Scientist: Our target is ComFB, a late competence development protein from Ferrimonas, and the binder is an antibody Fv.

The target sequence: MELDIRNYNETLVRQVVLEQGLHLELNEDQLTDLTCLALNKLPARYIRYPVDLAGYTSSTELESMITDARNAIDVALTHLKLHPRQD

The starting design: VH: EVQLVQSGAEVKKPGESLKISCKGSGYILYLSYIGWVRQMPGKGLEWMGDIDLLSGKTTYSEKFKVQVTISADKSISTAYLQWSSLKASDTAMYYCARKGFYGEPPDYNALDYWGQGTLVTVSS VL: DIVMTQTPLSLSVTPGQPASISCRSSQSVEHSFLGTLLHWYLQKPGQSPQLLIYKASNRASGVPDRFSGSGSGTDFTLKISRVEAEDVGVYYCSQSYQKRPTFGQGTKVEIK

Folding the sequences together gives this model.
């Protein structure tokens, strides 16, 4: 049986990439690395449906999750600038 | 359920200021972007700009960035569109719409919920 | 900004017949990581616009299955398999690929 669950931070990271226009500046390898780096700095948040967040998470906590995702992306971008892939 | 309710129709004279509102309700609306779309009589849709209710960050169309100011009060999930000095050419229907940050599916940034519109008439 | 060009600008359709609307973008609105950021809206007479199709091919909630979207890159199509009286209105394509979205000019669909 395959469980239909997802890490909500993946959704937030993708949205931050879109809102900041990072897809216009980074290639697929860089976006993949960025996403991994950002997700590894964020505590996992598994859900079945996005609407479940309203039942399980306060509005202040959701605001913090969005802010943390933005900060994780900023840190990951800095890391990629300092450590570009060589091969 | 997400709803966007706009302030009522306005009749103004050239040179007057105006601030219209778009109040959102439903699932944590302040975690969304609210956009403004103009429709001149008999014409198509024109995106004017949007605002991230969480951060207050705005993005404007180049055409509108010097003509209007977009602002918000996230504590009441409300976005505003304002003019410092109206012109007759500002006569139009103005819609607010949500860019679906938490919509289904998430991360598509389409305008998934629209307000009822605010008709602004500017005539001398 | 990405220019969205719709054809035709006006379409008169016999009830029950298919309709097809083309939307062409001045540059690609497709991204392997983000998907295809091309959307369709319908504005019925006297009403606010409503989301019809998102990400090129996905029907919004409550949209009948006679509406379908397709395409990739810069060329997109909205099809109505059997036009009904309630489908009259103006159809707009739009891109959300850039920070500043843009709309097509609109295609007015009428029943003849």
């Amino acid at each position: 049986m395959e469980l239909d669950i997802r890490n909500y931070n993946e959704t937030l990271v993708r949205q931050v990439v879109l809102e900041q226009g990072l897809h216009l500046e980074l290639n697929e390898d860089q976006l993949t690395d960025l996403t991994c780096l950002a997700l590894n700095k964020l505590p996992a948040r598994y859900i079945r449906y996005p609407v479940d967040l309203a039942g399980y998470t306060s509005s202040t906590e959701l605001e913090s999750m969005i802010t943390d995702a933005r900060n994780a992306i900023d840190v990951a971008l800095t890391h990629l600038k300092l450590h570009p892939r060589q091969d | 359920e997400v709803q966007l309710v706009q302030s009522g129709a306005e009749v103004k004279k050239p040179g007057e200021s105006l601030k219209i509102s778009c109040k959102g309700s439903g699932y944590i609306l302040y975690l969304s972007y609210i956009g403004w779309v103009r429709q001149m009589p008999g014409k198509g849709l024109e995106w004017m700009g949007d605002i991230d209710l969480l951060s207050g960050k705005t993005t404007y169309s180049e055409k509108f960035k010097v003509q209007v100011t977009i602002s918000a009060d996230k504590s009441i999930s409300t976005a505003y569109l304002q003019w410092s000095s109206l012109k007759a050419s500002d006569t139009a229907m103005y819609y607010c719409a949500r860019k679906g940050f938490y919509g289904e599916p998430p991360d598509y940034n389409a305008l998934d919920y629209w307000g009822q519109g605010t008709l602004v008439t500017v005539s001398s | 900004d990405i220019v969205m060009t719709q054809t035709p600008l006006s379409l008169s359709v016999t009830p029950g017949q298919p309709a097809s609307i083309s939307c062409r973008s001045s540059q690609s609105v497709e991204h392997s990581f983000l998907g295809t950021l091309l959307h369709w809206y319908l504005q019925k007479p006297g009403q606010s616009p409503q989301l019809l199709i998102y990400k090129a091919s996905n029907r919004a909630s409550g949209v009948p299955d006679r509406f379908s979207g397709s395409g990739s890159g810069t060329d997109f199509t909205l099809k109505i398999s059997r036009v009904e009286a309630e489908d009259v209105g103006v159809y707009y394509c739009s891109q959300s690929y850039q920070k500043r979205p843009t709309f097509g000019q609109g295609t007015k669909v009428e029943i003849k």

Where do they meet?

Colleague: On a mostly helical surface spanning Tyr8 to Thr32 and Pro50 to Arg70. Binder residues are marked heavy or light, unmarked ones are the target's, and numbering is sequential along each chain. All structures and binding changes here are computed, not measured.

Scientist: Does predicted binding rise after light L37F?

Colleague: No, it falls. Light Leu37 in CDR-L1 rests against Leu18. The phenylalanine variant has no reliable pose to explain the loss, so the start remains our working design.

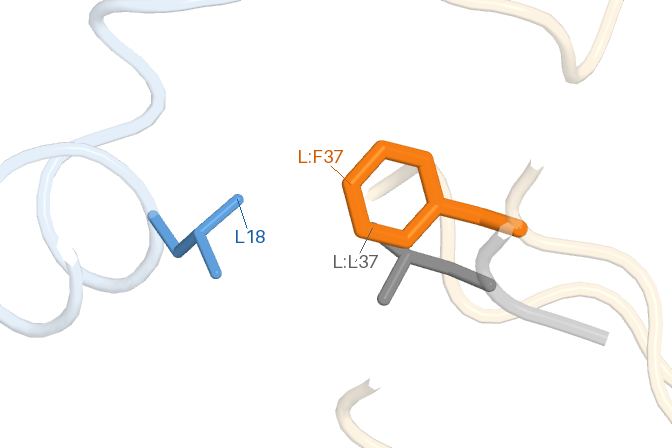
Light L37F near Leu18, with the old side chain gray, the new one orange and target residues blue. Here and below, any dashes link polar atoms that lie close in one sampled model; the text counts only contacts that most of the models share.

Scientist: Do heavy Y102N and D107E tighten or loosen the modelled complex?

Colleague: They loosen it greatly. In CDR-H3, heavy Tyr102 touched Tyr8 and Ile66, while heavy Asp107 formed a salt bridge with Arg14. Either interaction may suffer, but the variant cannot be placed confidently.

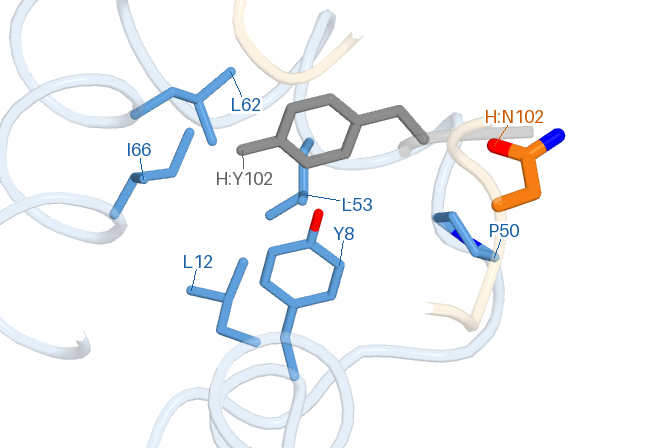
Heavy Y102N overlaid on the earlier pose, near Tyr8, Leu12 and Ile66.

Scientist: Are heavy Y30R, Y102A and Y108F with light Q98T worth making?

Colleague: Probably; a gain is predicted, and this becomes the working design. Heavy Arg30 in CDR-H1 trades tyrosine's contacts with Ser59 and Glu63 for a Glu63 salt bridge. Heavy Ala102 gives up Ile66 but touches Gln15 and hydrogen-bonds to Tyr8 through the backbone. Heavy Phe108 lies against Arg14, Gln15 and Leu18, where tyrosine only grazed Gln15, and light Thr98 reaches Leu24. This variant alone cannot apportion the credit.

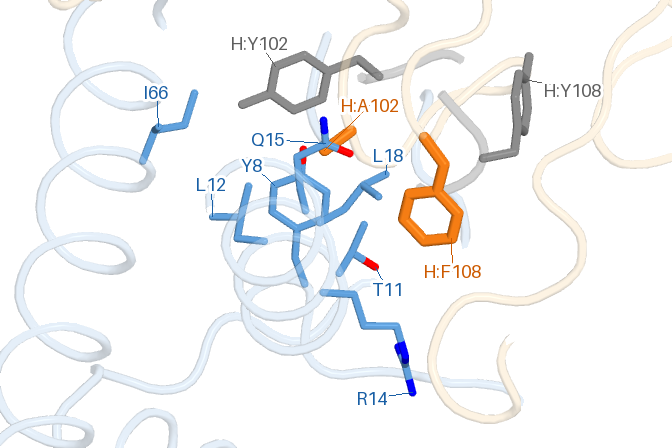
Heavy Y102A and Y108F near Tyr8, Arg14, Gln15 and Leu18.

Scientist: Does light L37F with light A60F improve binding?

Colleague: Yes, in the prediction, and both carry forward. Light Phe37 touches Leu18 as leucine did, light Phe60 makes no lasting contact, and heavy Phe108 exchanges Arg14 for Glu19. Since light L37F hurt earlier, the difference could lie in its companion substitution or the changed background.

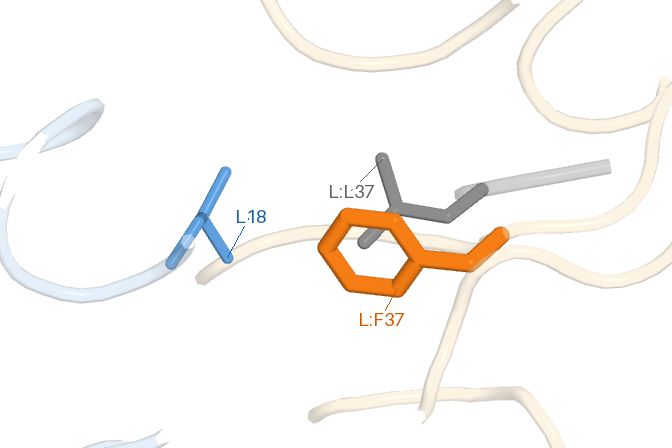
Light L37F beside Leu18.

Scientist: Does binding rise after light S32M and F37Y?

Colleague: No, it is predicted to fall sharply. Light Ser32 hydrogen-bonds to Glu28, which methionine merely touches, while light Tyr37 keeps the Leu18 contact. The lost bond may matter, as may a hydroxyl beside that nonpolar leucine.

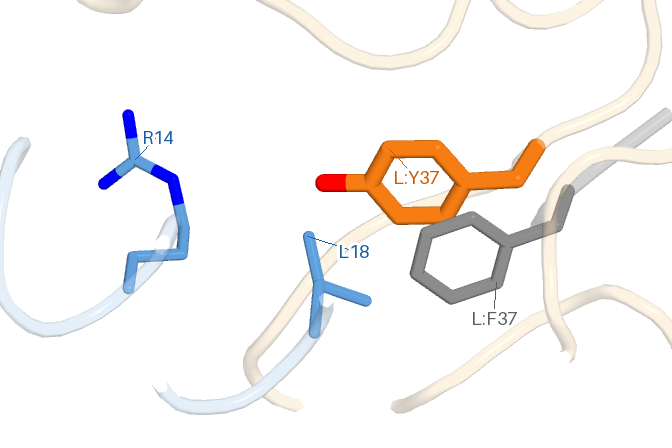
Light F37Y near Arg14 and Leu18.

Scientist: In the model, does reverting with heavy R30Y tighten or loosen the complex?

Colleague: It loosens it greatly. Heavy Arg30 hydrogen-bonds to Ser59 and pairs with Glu63. The tyrosine variant has no dependable pose, but this lone substitution suggests that the positive charge matters.

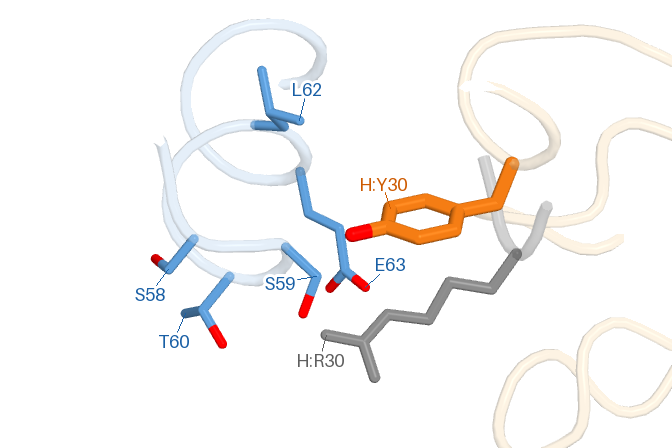
Heavy R30Y near Ser59, Thr60 and Glu63.

Scientist: I'm thinking about heavy G103T and F108M with light F33R and K99H. Worth it?

Colleague: Probably not; a steep fall is predicted. Heavy Gly103 and light Lys99 only brushed the target, but heavy Phe108 covered Gln15, Leu18 and Glu19, and light Phe33 met Glu28. Removing both rings may be costly, though the new pose is too uncertain to tell.

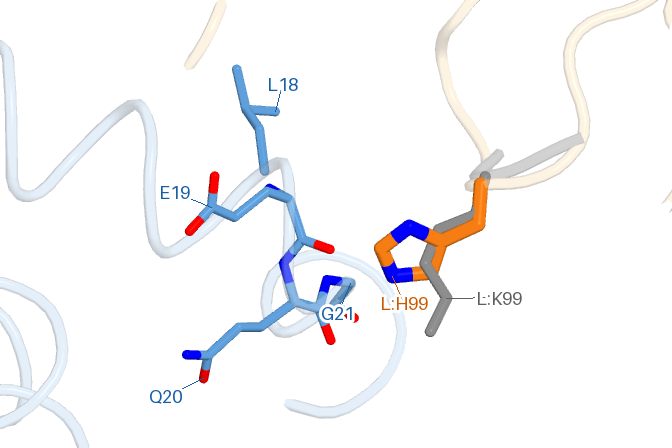
Light K99H near Glu19, Gln20 and Gly21.

Scientist: Do heavy E104F and light Y97V improve binding?

Colleague: No, predicted binding is much worse. Heavy Phe104 gains a contact with Pro50. In CDR-L3, light Val97 keeps the backbone hydrogen bond to His23 but loses tyrosine's packing against His23 and Leu24, which may outweigh that gain.

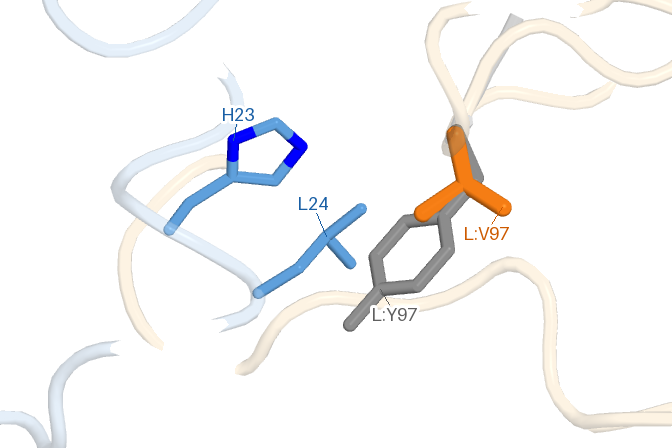
Light Y97V beside His23 and Leu24.

Scientist: Does binding rise after heavy L31I, Y33E, F101H and F108K?

Colleague: No, computed binding drops steeply. Heavy Leu31 touched Leu62 and Glu63, heavy Tyr33 hydrogen-bonded to Glu19, and both phenylalanines met Gln15. Glutamate could repel Glu19, and polar replacements could weaken the packing, but no trustworthy pose confirms either.

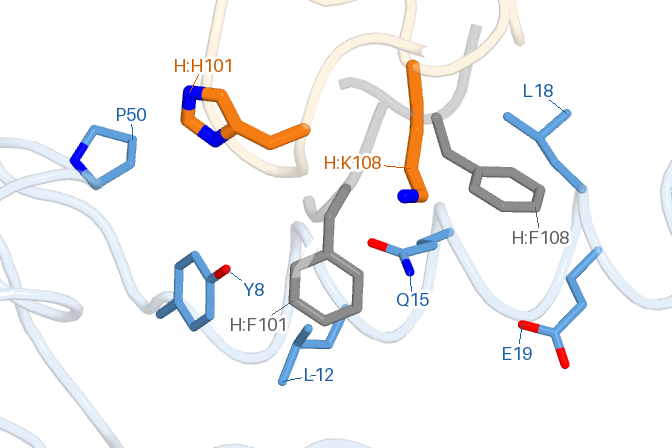
Heavy F108K and F101H near Leu12, Gln15, Leu18 and Glu19.

Scientist: Do heavy L31M and F108V with light S32Y and F37S tighten or loosen the modelled complex?

Colleague: They loosen it greatly. Heavy Met31 exchanges Glu63 for Ile66, and light Tyr32 bonds to the backbone from Leu26 to Glu28. However, the smaller heavy Val108 and light Ser37 both leave Leu18, and heavy Tyr33 loses its Glu19 bond. The new contacts apparently cannot compensate.

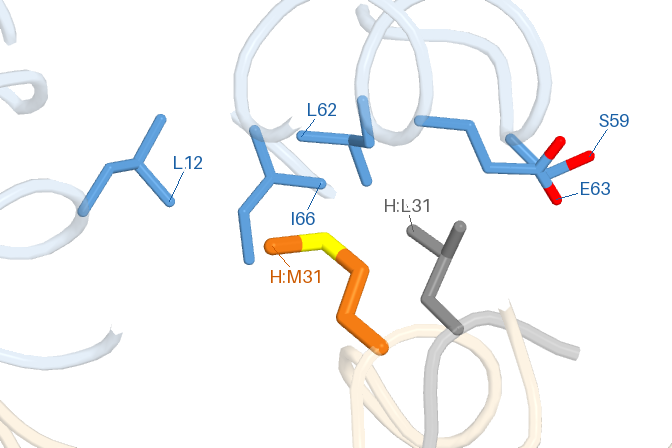
Heavy L31M near Leu62, Glu63 and Ile66.

Scientist: Is heavy A102H worth making?

Colleague: Probably not; a large loss is expected. Histidine keeps alanine's backbone bond to Tyr8 and reaches Ile66, but leaves Thr11, while neighbouring heavy Phe101 loses Leu12 and Gln15. The added bulk may disturb how the loop sits.

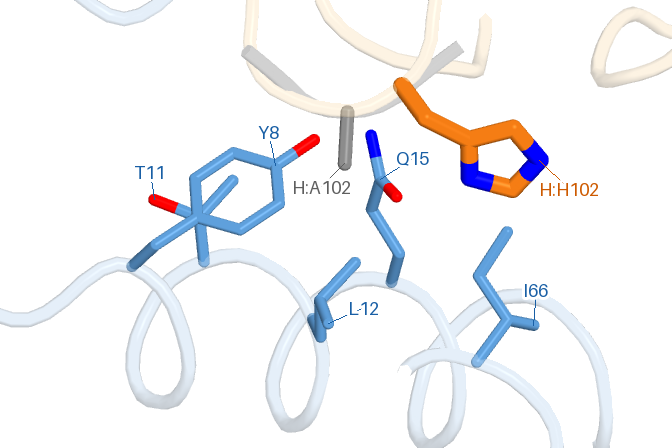
Heavy A102H near Tyr8, Thr11, Gln15 and Ile66.

Scientist: Does reverting with heavy F108Y improve binding?

Colleague: No, it makes predicted binding worse. Tyrosine keeps Leu18 but loses Gln15 and Glu19. Only a hydroxyl differs, so this spot seems to prefer a wholly nonpolar ring.

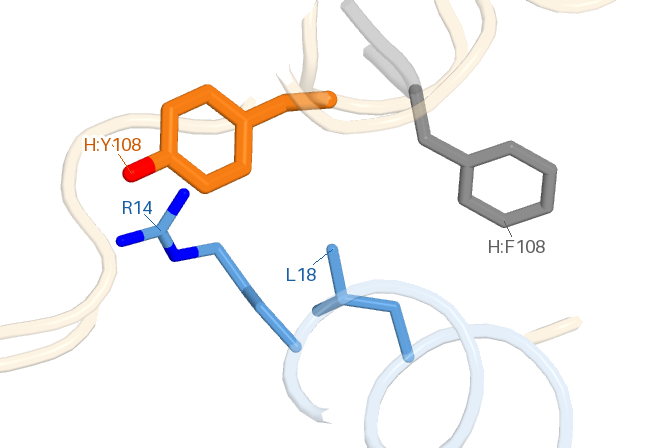
Heavy F108Y near Arg14 and Leu18, with the old binder overlaid on the new pose.

Scientist: Does binding rise after heavy A102I with light F33Q, Y97F and K99L?

Colleague: No, it falls sharply in the model. Light Gln33 adds hydrogen bonds, light Phe97 preserves tyrosine's contacts, and light Leu99 meets Gly21. Heavy Ile102, though, loses the backbone bonds to Tyr8 and Gln15, and heavy Phe101 and Phe108 shed contacts. Bulk at heavy position 102 is again a suspect.

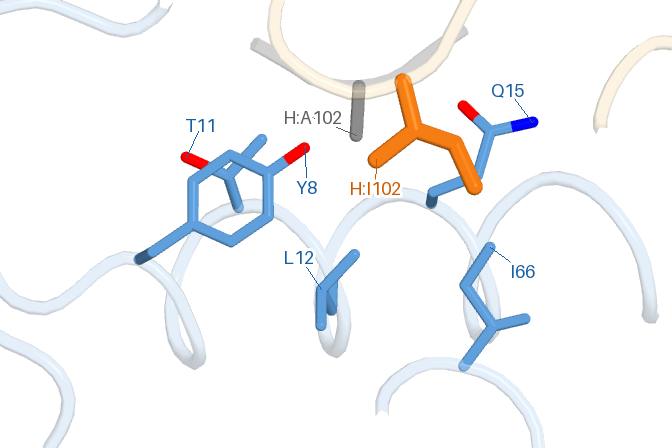
Heavy A102I near Tyr8, Gln15 and Ile66.

Scientist: Does light Y97I tighten or loosen the modelled complex?

Colleague: It loosens it greatly. As with valine, the backbone bond survives while packing against His23 and Leu24 disappears. With no other substitution involved, this suggests a branched side chain cannot replace the broad ring.

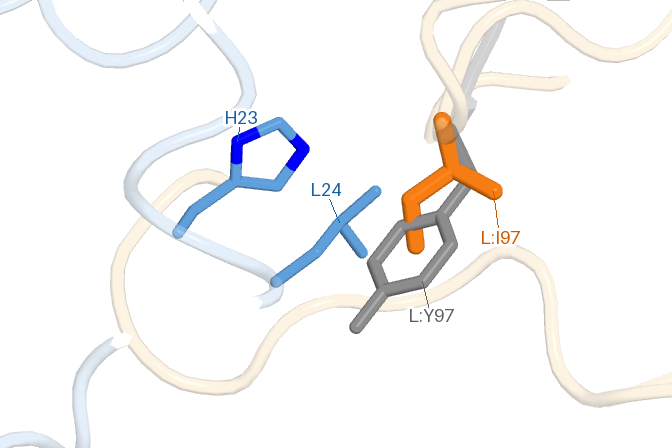
Light Y97I beside His23 and Leu24.

Scientist: I'm considering heavy D52W. Worth it?

Colleague: Probably not; binding is predicted to fall steeply. Heavy Asp52 in CDR-H2 forms a salt bridge with Arg70. Tryptophan instead touches Gln15, Glu19 and Ile66, and the pose shifts, breaking heavy Arg30's salt bridge and heavy Tyr33's hydrogen bond. Extra packing seems a poor exchange for those polar pairs.

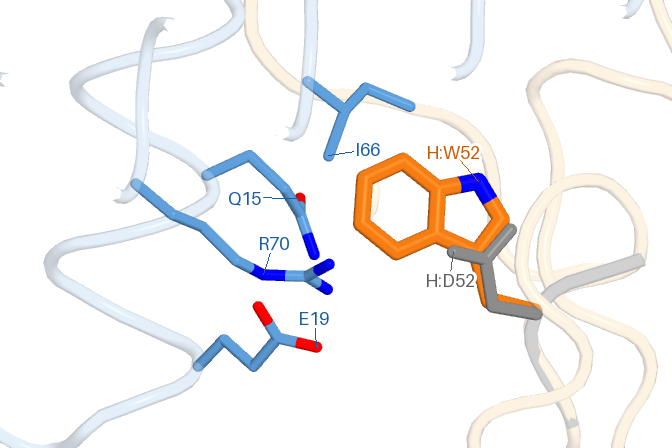
Heavy D52W near Gln15, Glu19, Ile66 and Arg70, with the old binder overlaid on the new pose.

Scientist: Does light K99R improve binding?

Colleague: Yes, a gain is predicted, and it joins the working design. Lysine only skimmed Glu19 through Gly21, whereas arginine lies against Glu19 and hydrogen-bonds to its backbone. The charge is unchanged, so arginine's reach and hydrogen-bonding geometry probably explain it.

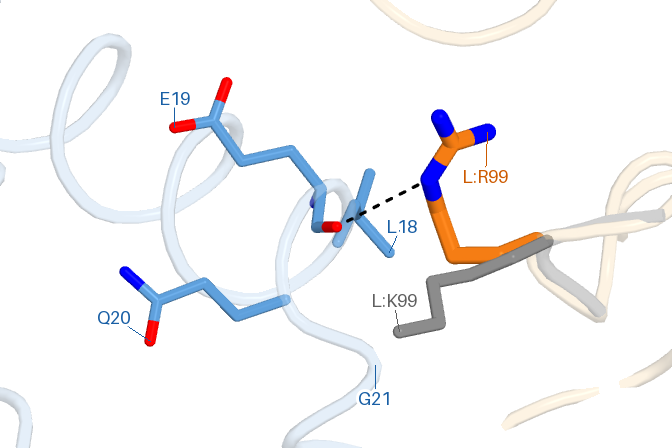
Light K99R near Glu19, Gln20 and Gly21.

Scientist: Does binding rise after heavy R30N, D52Q and F101H with light Y97N?

Colleague: No, a large fall is predicted. Heavy Asn30 and Gln52 make hydrogen bonds but no salt bridges, heavy His101 loses Leu12, Gln15 and Ile66, and light Asn97 retains only the backbone bond. The pose also shifts, and no single loss can be blamed.

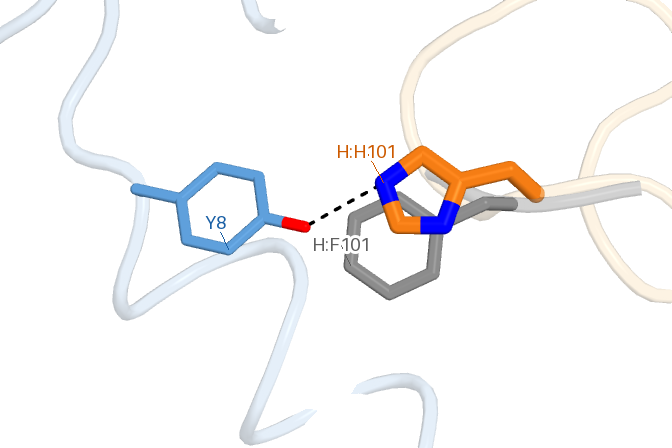
Heavy F101H near Tyr8, with the old binder overlaid on the new pose.

Scientist: Which design is best overall?

Colleague: The one carrying heavy Y30R, Y102A and Y108F with light L37F, A60F, Q98T and K99R. It is predicted to bind far better than the start, with a confidently modelled interface.

Its sequence: VH: EVQLVQSGAEVKKPGESLKISCKGSGYILRLSYIGWVRQMPGKGLEWMGDIDLLSGKTTYSEKFKVQVTISADKSISTAYLQWSSLKASDTAMYYCARKGFAGEPPDFNALDYWGQGTLVTVSS VL: DIVMTQTPLSLSVTPGQPASISCRSSQSVEHSFLGTFLHWYLQKPGQSPQLLIYKASNRFSGVPDRFSGSGSGTDFTLKISRVEAEDVGVYYCSQSYTRRPTFGQGTKVEIK

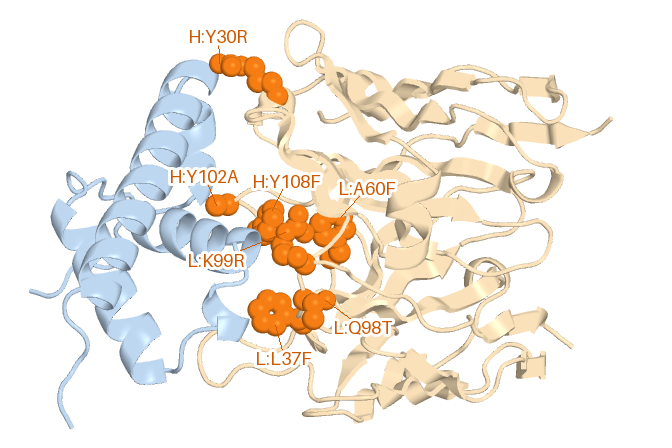
The final complex, with the target pale blue, the binder pale orange and the substituted side chains as orange spheres.

Scientist: So what does this target want from a binder?

Colleague: The predictions favor aromatic packing flanked by matched charges. Single substitutions support heavy Phe108 against Gln15, Leu18 and Glu19, a ring at light position 97 against His23 and Leu24, and small heavy Ala102 near Tyr8. They also support heavy Arg30 opposite Glu63, heavy Asp52 opposite Arg70, and light Arg99 at Glu19's backbone. Heavy Phe101's packing and the hydrogen bonds from heavy Tyr33 and light Ser32 look worth keeping, though those residues change only in combinations.

The predictions disfavor bulk at heavy position 102, a hydroxyl on heavy Phe108's ring, branched aliphatic residues at light position 97, and giving up either salt bridge, even where new contacts appear in exchange.